# Design review: a minibinder against a Brevibacillus BC1872 family protein

The binder covers a mostly helical surface of this BC1872 family protein from Brevibacillus, where aromatic and aliphatic side chains lie beside several charged residues and a stretch of loop. Every structure and binding outcome here is computed, and none is measured.

Target sequence: MTMTEQQIVVTLATKVMGWSKEQIDFLYPAWNPLQNIADAWMIVEKFKTLRETNYLAYLVFYEHIPSSIYAITPRTICDAALEALELVA

Starting binder, 68 residues: MSKEEFKQVALQVAFFLEVHAKKAGNIELVEKIEKMSDEELLEFMKEQAKYYPELEEYVKIFEEYLSQ

A model of the two together, with the target as the first chain:
Amino acid sequence: MTMTEQQIVVTLATKVMGWSKEQIDFLYPAWNPLQNIADAWMIVEKFKTLRETNYLAYLVFYEHIPSSIYAITPRTICDAALEALELVA
Amino acid sequence: MSKEEFKQVALQVAFFLEVHAKKAGNIELVEKIEKMSDEELLEFMKEQAKYYPELEEYVKIFEEYLSQ
């Protein structure tokens, strides 16, 4: 099953950031964690808050982050987030 | 380098170090890194560059920016 870029952004906005569909329709493509590192850091910060409330999601997220500093990108951050969401769902 | 650009570099370095600390099972270190100032992170990454040579260029970036 392959998600489009827009489907990925909507999923992350709703399932990680807690935003409504209407908010995302207004914000996208200006907010796009697949393309913009600052937006991806918002996702990282949300997962850090899960350390106390959903440790499994936090753990899975960190386990899927690449070990090379050069491979830590907006896309690889988003991919790790999607892996963590799959386990929580 | 702008303040915003530096902030992104600092976040990337900190996250890189946190990922390695987490994979080593050292949650205390993860939490410590999260609370470091830019100056504390610079000193920590200088020490860590012995183990992660890719950090050497980031040390130079930090030294240049923080010396202003």

Each trial makes one or more swaps in the reference, the best binder so far, and is compared with it.

## 1. L to I at position 11, K to M at position 23

This variant is predicted to bind the target far worse. In the reference's first helix, L11 rests against target W41, and K23 hydrogen bonds to the backbone of target I65. Methionine cannot donate that bond, and isoleucine branches closer to the backbone than leucine. The variant cannot be placed reliably on the target, and either swap could be responsible.

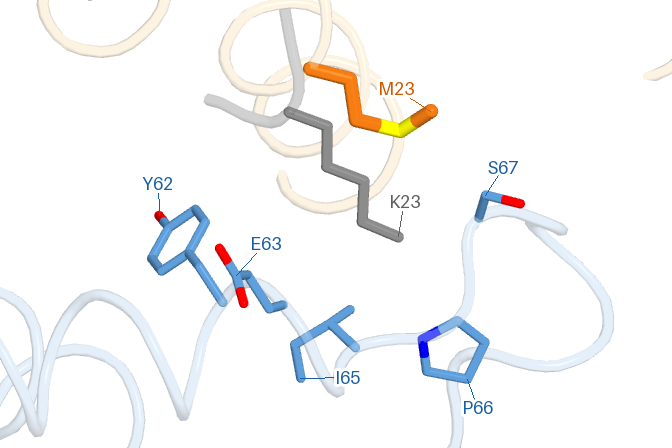
K to M at position 23 near target Y62, E63 and I65, with the old side chain gray, the new one orange and target residues blue. These views use one predicted model apiece and draw its polar contacts as dashes; the text counts only contacts that most of the models share.

## 2. V to F at position 19

Introducing this swap is expected to lower binding sharply. Binder V19, on helix 1, fits against target Y62 and I65. No dependable complex emerges with phenylalanine, perhaps because the ring needs more room than this site offers.

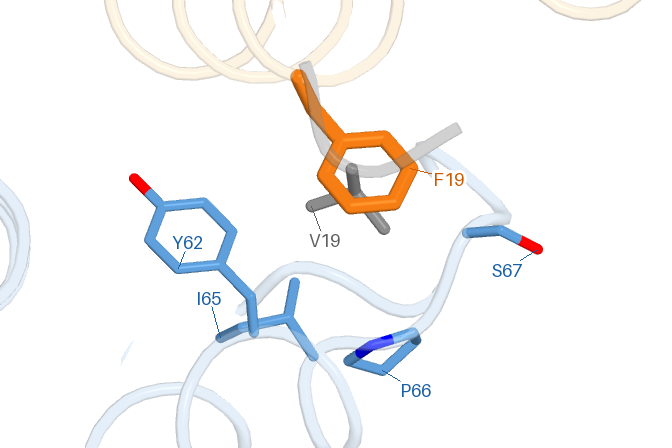
V to F at position 19, with target Y62, I65, P66 and S67.

## 3. L to A at position 55

The predicted result is a large loss of affinity. Binder L55, on helix 4, only grazes target I69, so direct contacts do not explain why the variant lacks a convincing binding mode. Leucine may instead support the binder's own fold.

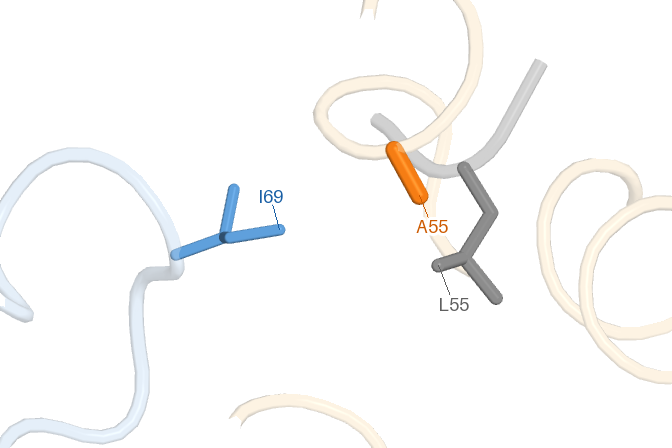
L to A at position 55, with target I69.

## 4. Q to K at position 12, A to K at position 14, F to W at position 16

Against the reference, this variant's modelled binding is judged worse. Binder Q12 hydrogen bonds to the backbones of target I69 and I72; lysine keeps only the first bond, while touching target W41, I69 and I72. Binder W16 trades packing against target S68 for a bond to the target's S67 backbone. Position 14 makes no stable contact in either form.

Elsewhere, binder E18 loses its hydrogen bond to target Y62, and binder E34 gives up its salt bridge with target R51 and approaches the target's like-charged E45. No single swap can be blamed.

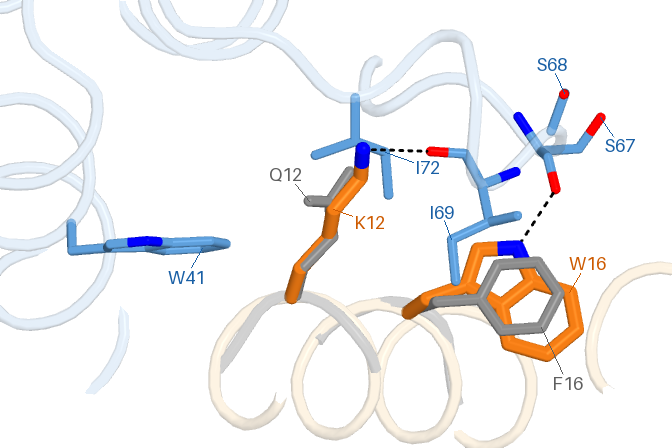
Q to K at position 12 and F to W at position 16, with target W41, S67, I69 and I72.

## 5. K to Y at position 23

This swap greatly weakens predicted binding. Tyrosine hydrogen bonds to the backbone of target I65 just as lysine does, so the contacts leave the loss unexplained.

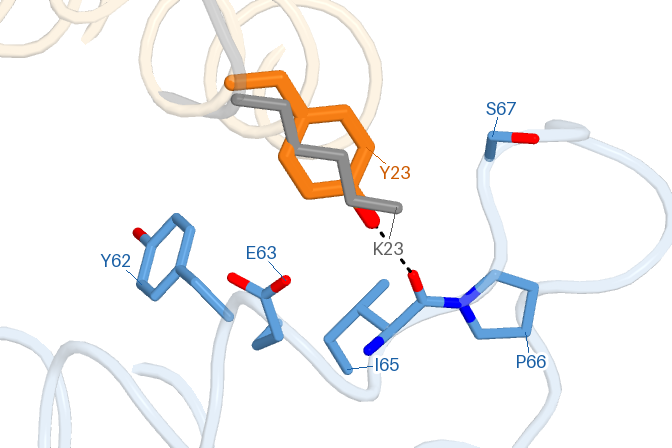
K to Y at position 23, with target Y62, E63 and I65.

## 6. E to I at position 54

The isoleucine variant is computed to bind far worse. Binder E54, on helix 4, lies against target I69 and Y70, and its replacement leaves no trustworthy bound structure. Despite those hydrophobic neighbours, the site may suit a flexible side chain with a polar tip.

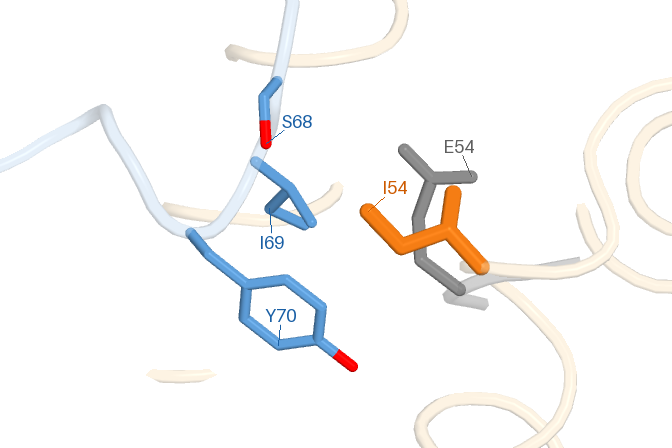
E to I at position 54, with target S68, I69 and Y70.

## 7. F to L at position 16, Y to S at position 58

Introducing this pair is predicted to cut binding severely. Binder F16 covers target S68, I69 and I72, while the binder's Y58 meets target I69 from helix 4. Removing both rings plausibly strips packing from that patch, but the variant's placement is uncertain and the two effects cannot be separated.

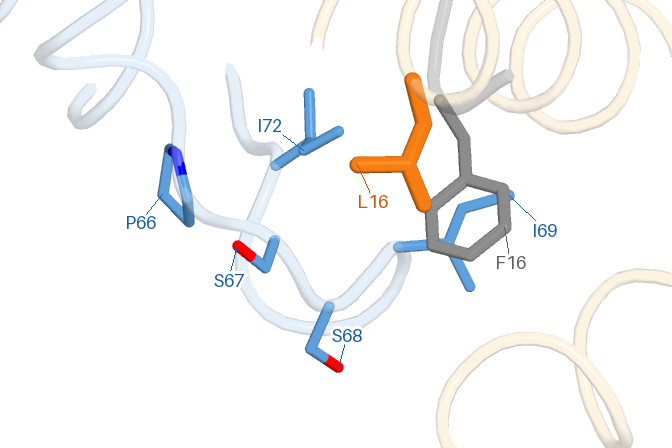
F to L at position 16, with target S68, I69 and I72.

## 8. K to E at position 22

The prediction is a gain in affinity, and this variant becomes the reference. Binder K22, on helix 1, lies along target Y58, L59 and Y62. Glutamate keeps both tyrosine contacts and adds a hydrogen bond to target Y58. That bond, or the removal of positive charge near target R51, may explain the gain. It comes despite the loss of binder E18's bond to target Y62 and binder E31's salt bridge with target R51.

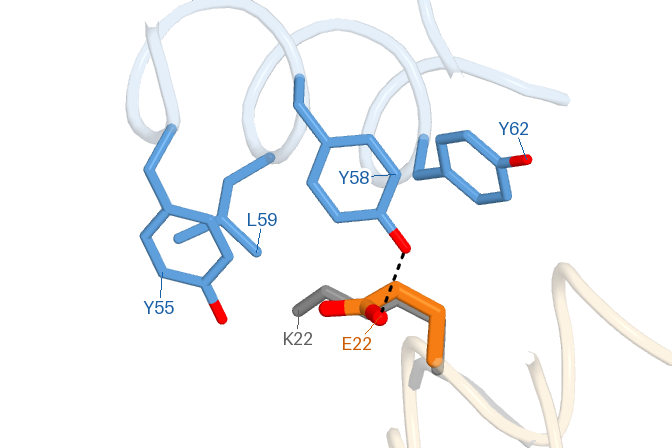
K to E at position 22, with target Y55, Y58, L59 and Y62.

## 9. L to Y at position 11

Compared with the reference, computed binding is judged about equivalent, and the swap is not kept. Where leucine touches only target W41, tyrosine also reaches target V44 and E45 and hydrogen bonds to the latter. Binder E34, however, stops packing against target K48, which may offset the added contacts.

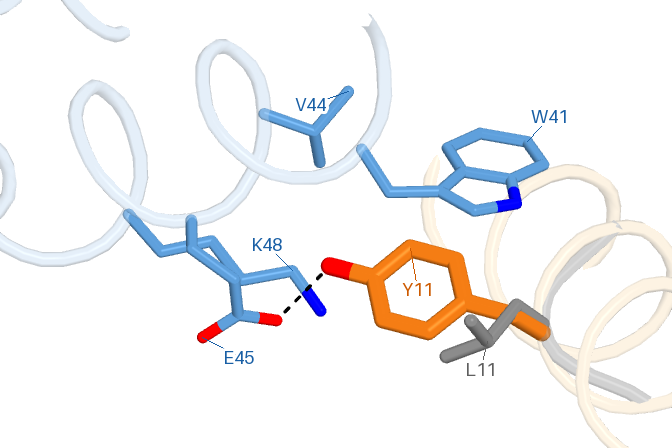
L to Y at position 11, with target W41, V44, E45 and K48.

## 10. F to W at position 16

On its own, this swap weakens modelled binding greatly. Tryptophan again keeps target I69 and I72, loses target S68 and bonds to the target's S67 backbone. Binder H20 no longer packs against that serine, suggesting that the larger ring disturbs the fit along the loop. Contacts gained between binder V13 and target I69, and between binder E31 and target R51, do not compensate.

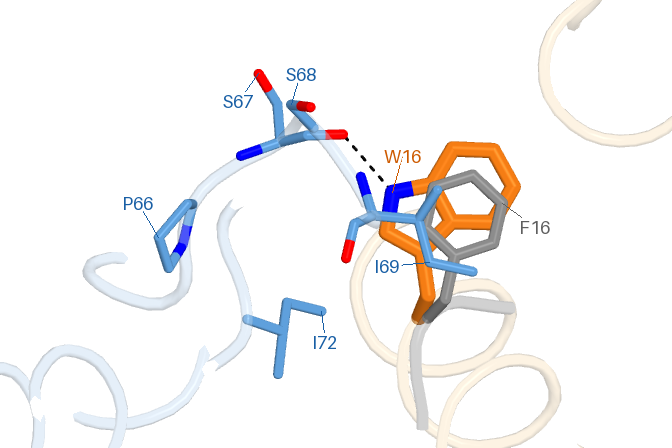
F to W at position 16, with target S67, S68, I69 and I72.

## 11. V to R at position 30, E to I at position 34

This helix 2 variant is predicted to bind worse. Binder V30 only brushes target R51 and Y58; arginine packs and hydrogen bonds with that tyrosine but brings positive charge close to target R51. Isoleucine abandons binder E34's contact with target K48 and salt bridge with target R51. Although binder E22 now pairs with that arginine, a poorer charge match is a plausible cause, and either swap could contribute.

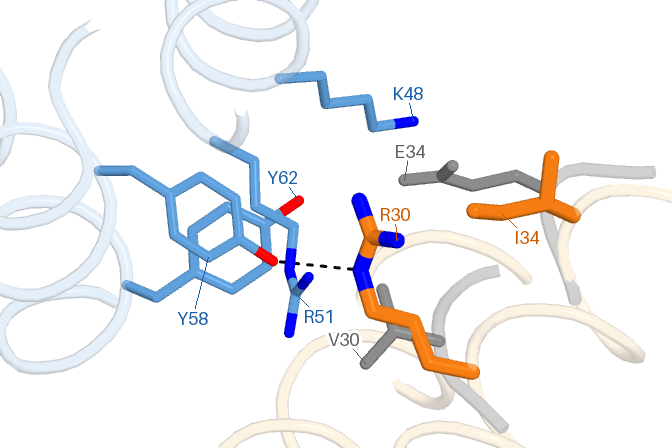
V to R at position 30 and E to I at position 34, with target K48, R51 and Y58.

## 12. Q to N at position 8, L to Y at position 11

Introducing both swaps is expected to raise binding, and they join E22 in the reference. Binder N8 retains glutamine's contact with target I37 and hydrogen bond to target W41. Binder Y11 repeats its contacts from trial 9, now without costing binder E34 its packing. Since Y11 alone is about neutral, the shorter amide appears to help in its company, though N8 is untested alone.

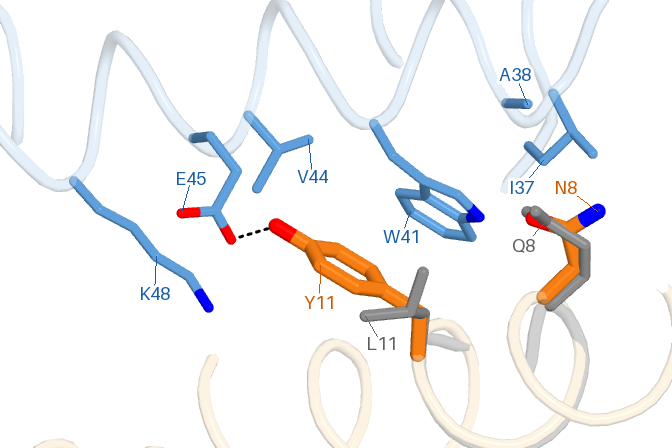
Q to N at position 8 and L to Y at position 11, with target I37, W41, V44 and E45.

## 13. Q to K at position 12, F to R at position 15, E to P at position 18

The computed outcome is a large affinity loss, with no reliable bound arrangement. Binder F15 sits among target W41, V44, F61, Y62, I65 and I72, a hydrophobic pocket poorly suited to arginine. Proline removes binder E18's salt bridge with target K48 and may distort helix 1, while lysine replaces an amide that bonds to the target backbone. Any of these could matter.

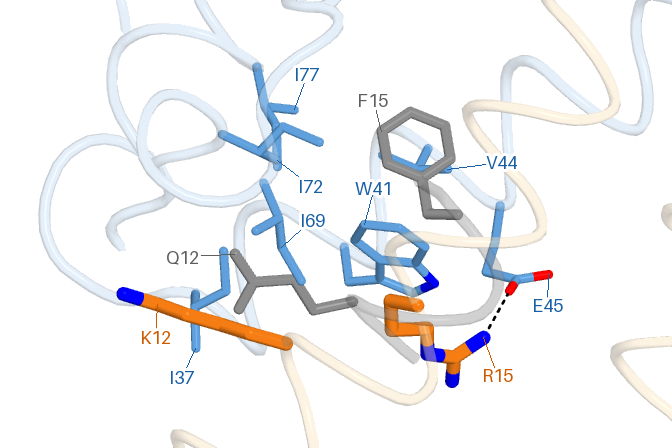
F to R at position 15 and Q to K at position 12, with target W41, V44, I69 and I72.

## 14. Q to L at position 12, E to F at position 22, I to Y at position 27

Set against the reference, predicted binding is judged better, and all three swaps carry forward. Binder L12 gives up glutamine's backbone bonds and nestles against target W41, I69 and I72. Binder F22 loses the bond to target Y58 but spreads across target Y58, L59, Y62 and E63. On helix 2, binder I27 touches target R51, whereas Y27 merely skims target Y55, and binder E34 loses a salt bridge with target K48. Broader hydrophobic packing may outweigh the lost polar bonds, but no swap is isolated.

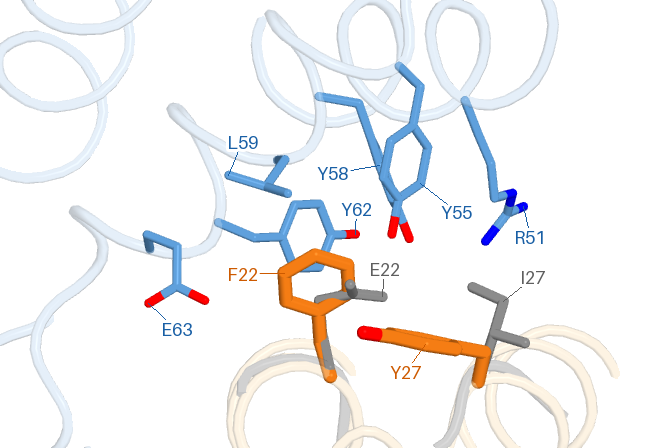
E to F at position 22 and I to Y at position 27, with target Y55, Y58, L59 and Y62.

## 15. L to E at position 12, F to Y at position 15, E to T at position 34

Together these swaps weaken predicted binding drastically, leaving no credible complex. Glutamate puts charge where binder L12 meets hydrophobic residues, and tyrosine adds a hydroxyl to the pocket that holds binder F15. Threonine cannot reproduce binder E34's salt bridge with target R51. Each is a possible cause.

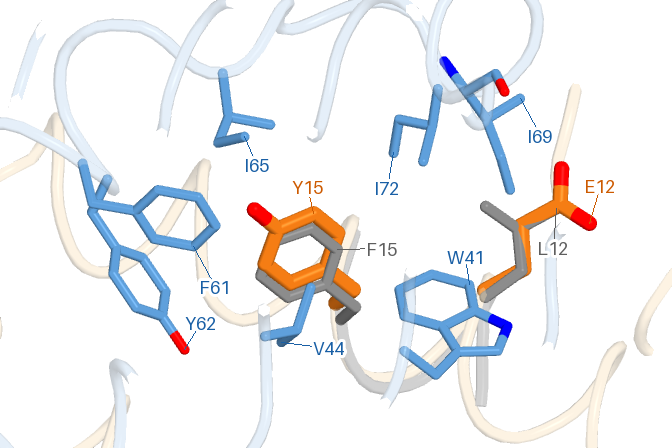
F to Y at position 15 and L to E at position 12, with target W41, F61, Y62 and I72.

## 16. E to F at position 54

The phenylalanine variant is modelled to bind far worse. It keeps glutamate's contact with target I69 but loses target Y70. Binder N8, F15 and F16 also lose contact with target I37, F61 and S68 respectively, suggesting a wider shift in fit. As in trial 6, a hydrophobic replacement seems ill suited here.

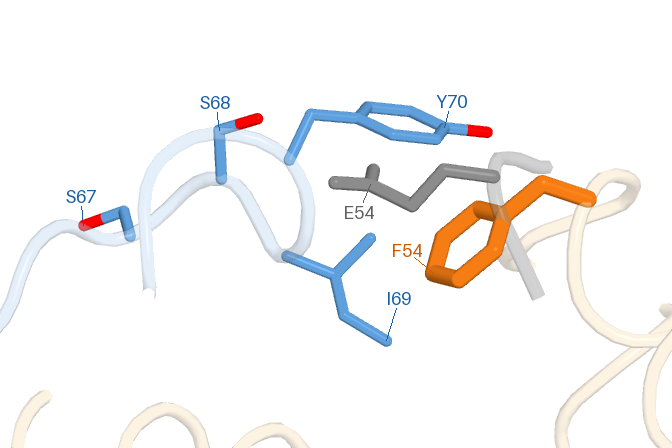
E to F at position 54, with target S68, I69 and Y70.

## The resulting design and the target's preferences

The best design comes from trial 14 and is predicted to bind far better than the start, with a confidently modelled interface. It differs from the start by N8, Y11, L12, F22 and Y27.

Final sequence: MSKEEFKNVAYLVAFFLEVHAFKAGNYELVEKIEKMSDEELLEFMKEQAKYYPELEEYVKIFEEYLSQ

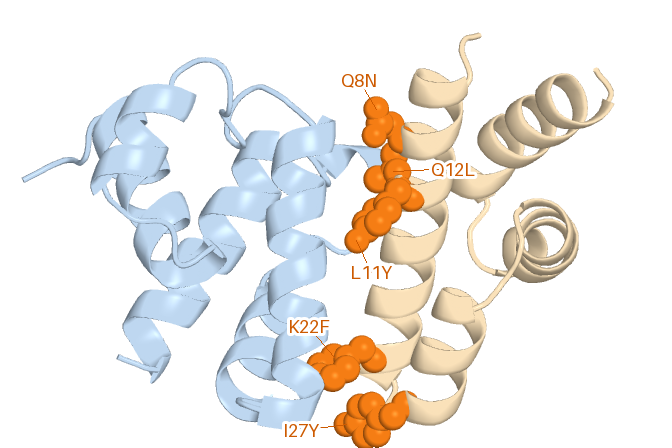
The whole final complex, with the target pale blue, the binder pale orange and side chains that differ from the start as orange spheres.

The predictions favor an interface carried by binder helix 1, with phenylalanine at 15 in the hydrophobic pocket, phenylalanine at 16 against the loop and a compact valine at 19. They favor leucine at 12 and phenylalanine at 22, tested only together with tyrosine at 27, and asparagine at 8 paired with tyrosine at 11 around target W41.

Around that core, the favored design keeps binder E18 and E34 opposite target K48 and R51, and binder H20 and K23 bonded to the loop backbone. On helix 4 it retains L55 and sets binder E54, E57 and Y58 against the patch formed by target I69 and Y70.

The predictions argue against larger rings at binder position 16, aromatics at 19 or 23, hydrophobic replacements at 54 and truncation at 55. On the weaker evidence of combined swaps, they also discourage charge at 12 or 15, proline within helix 1 and loss of the acid at 34.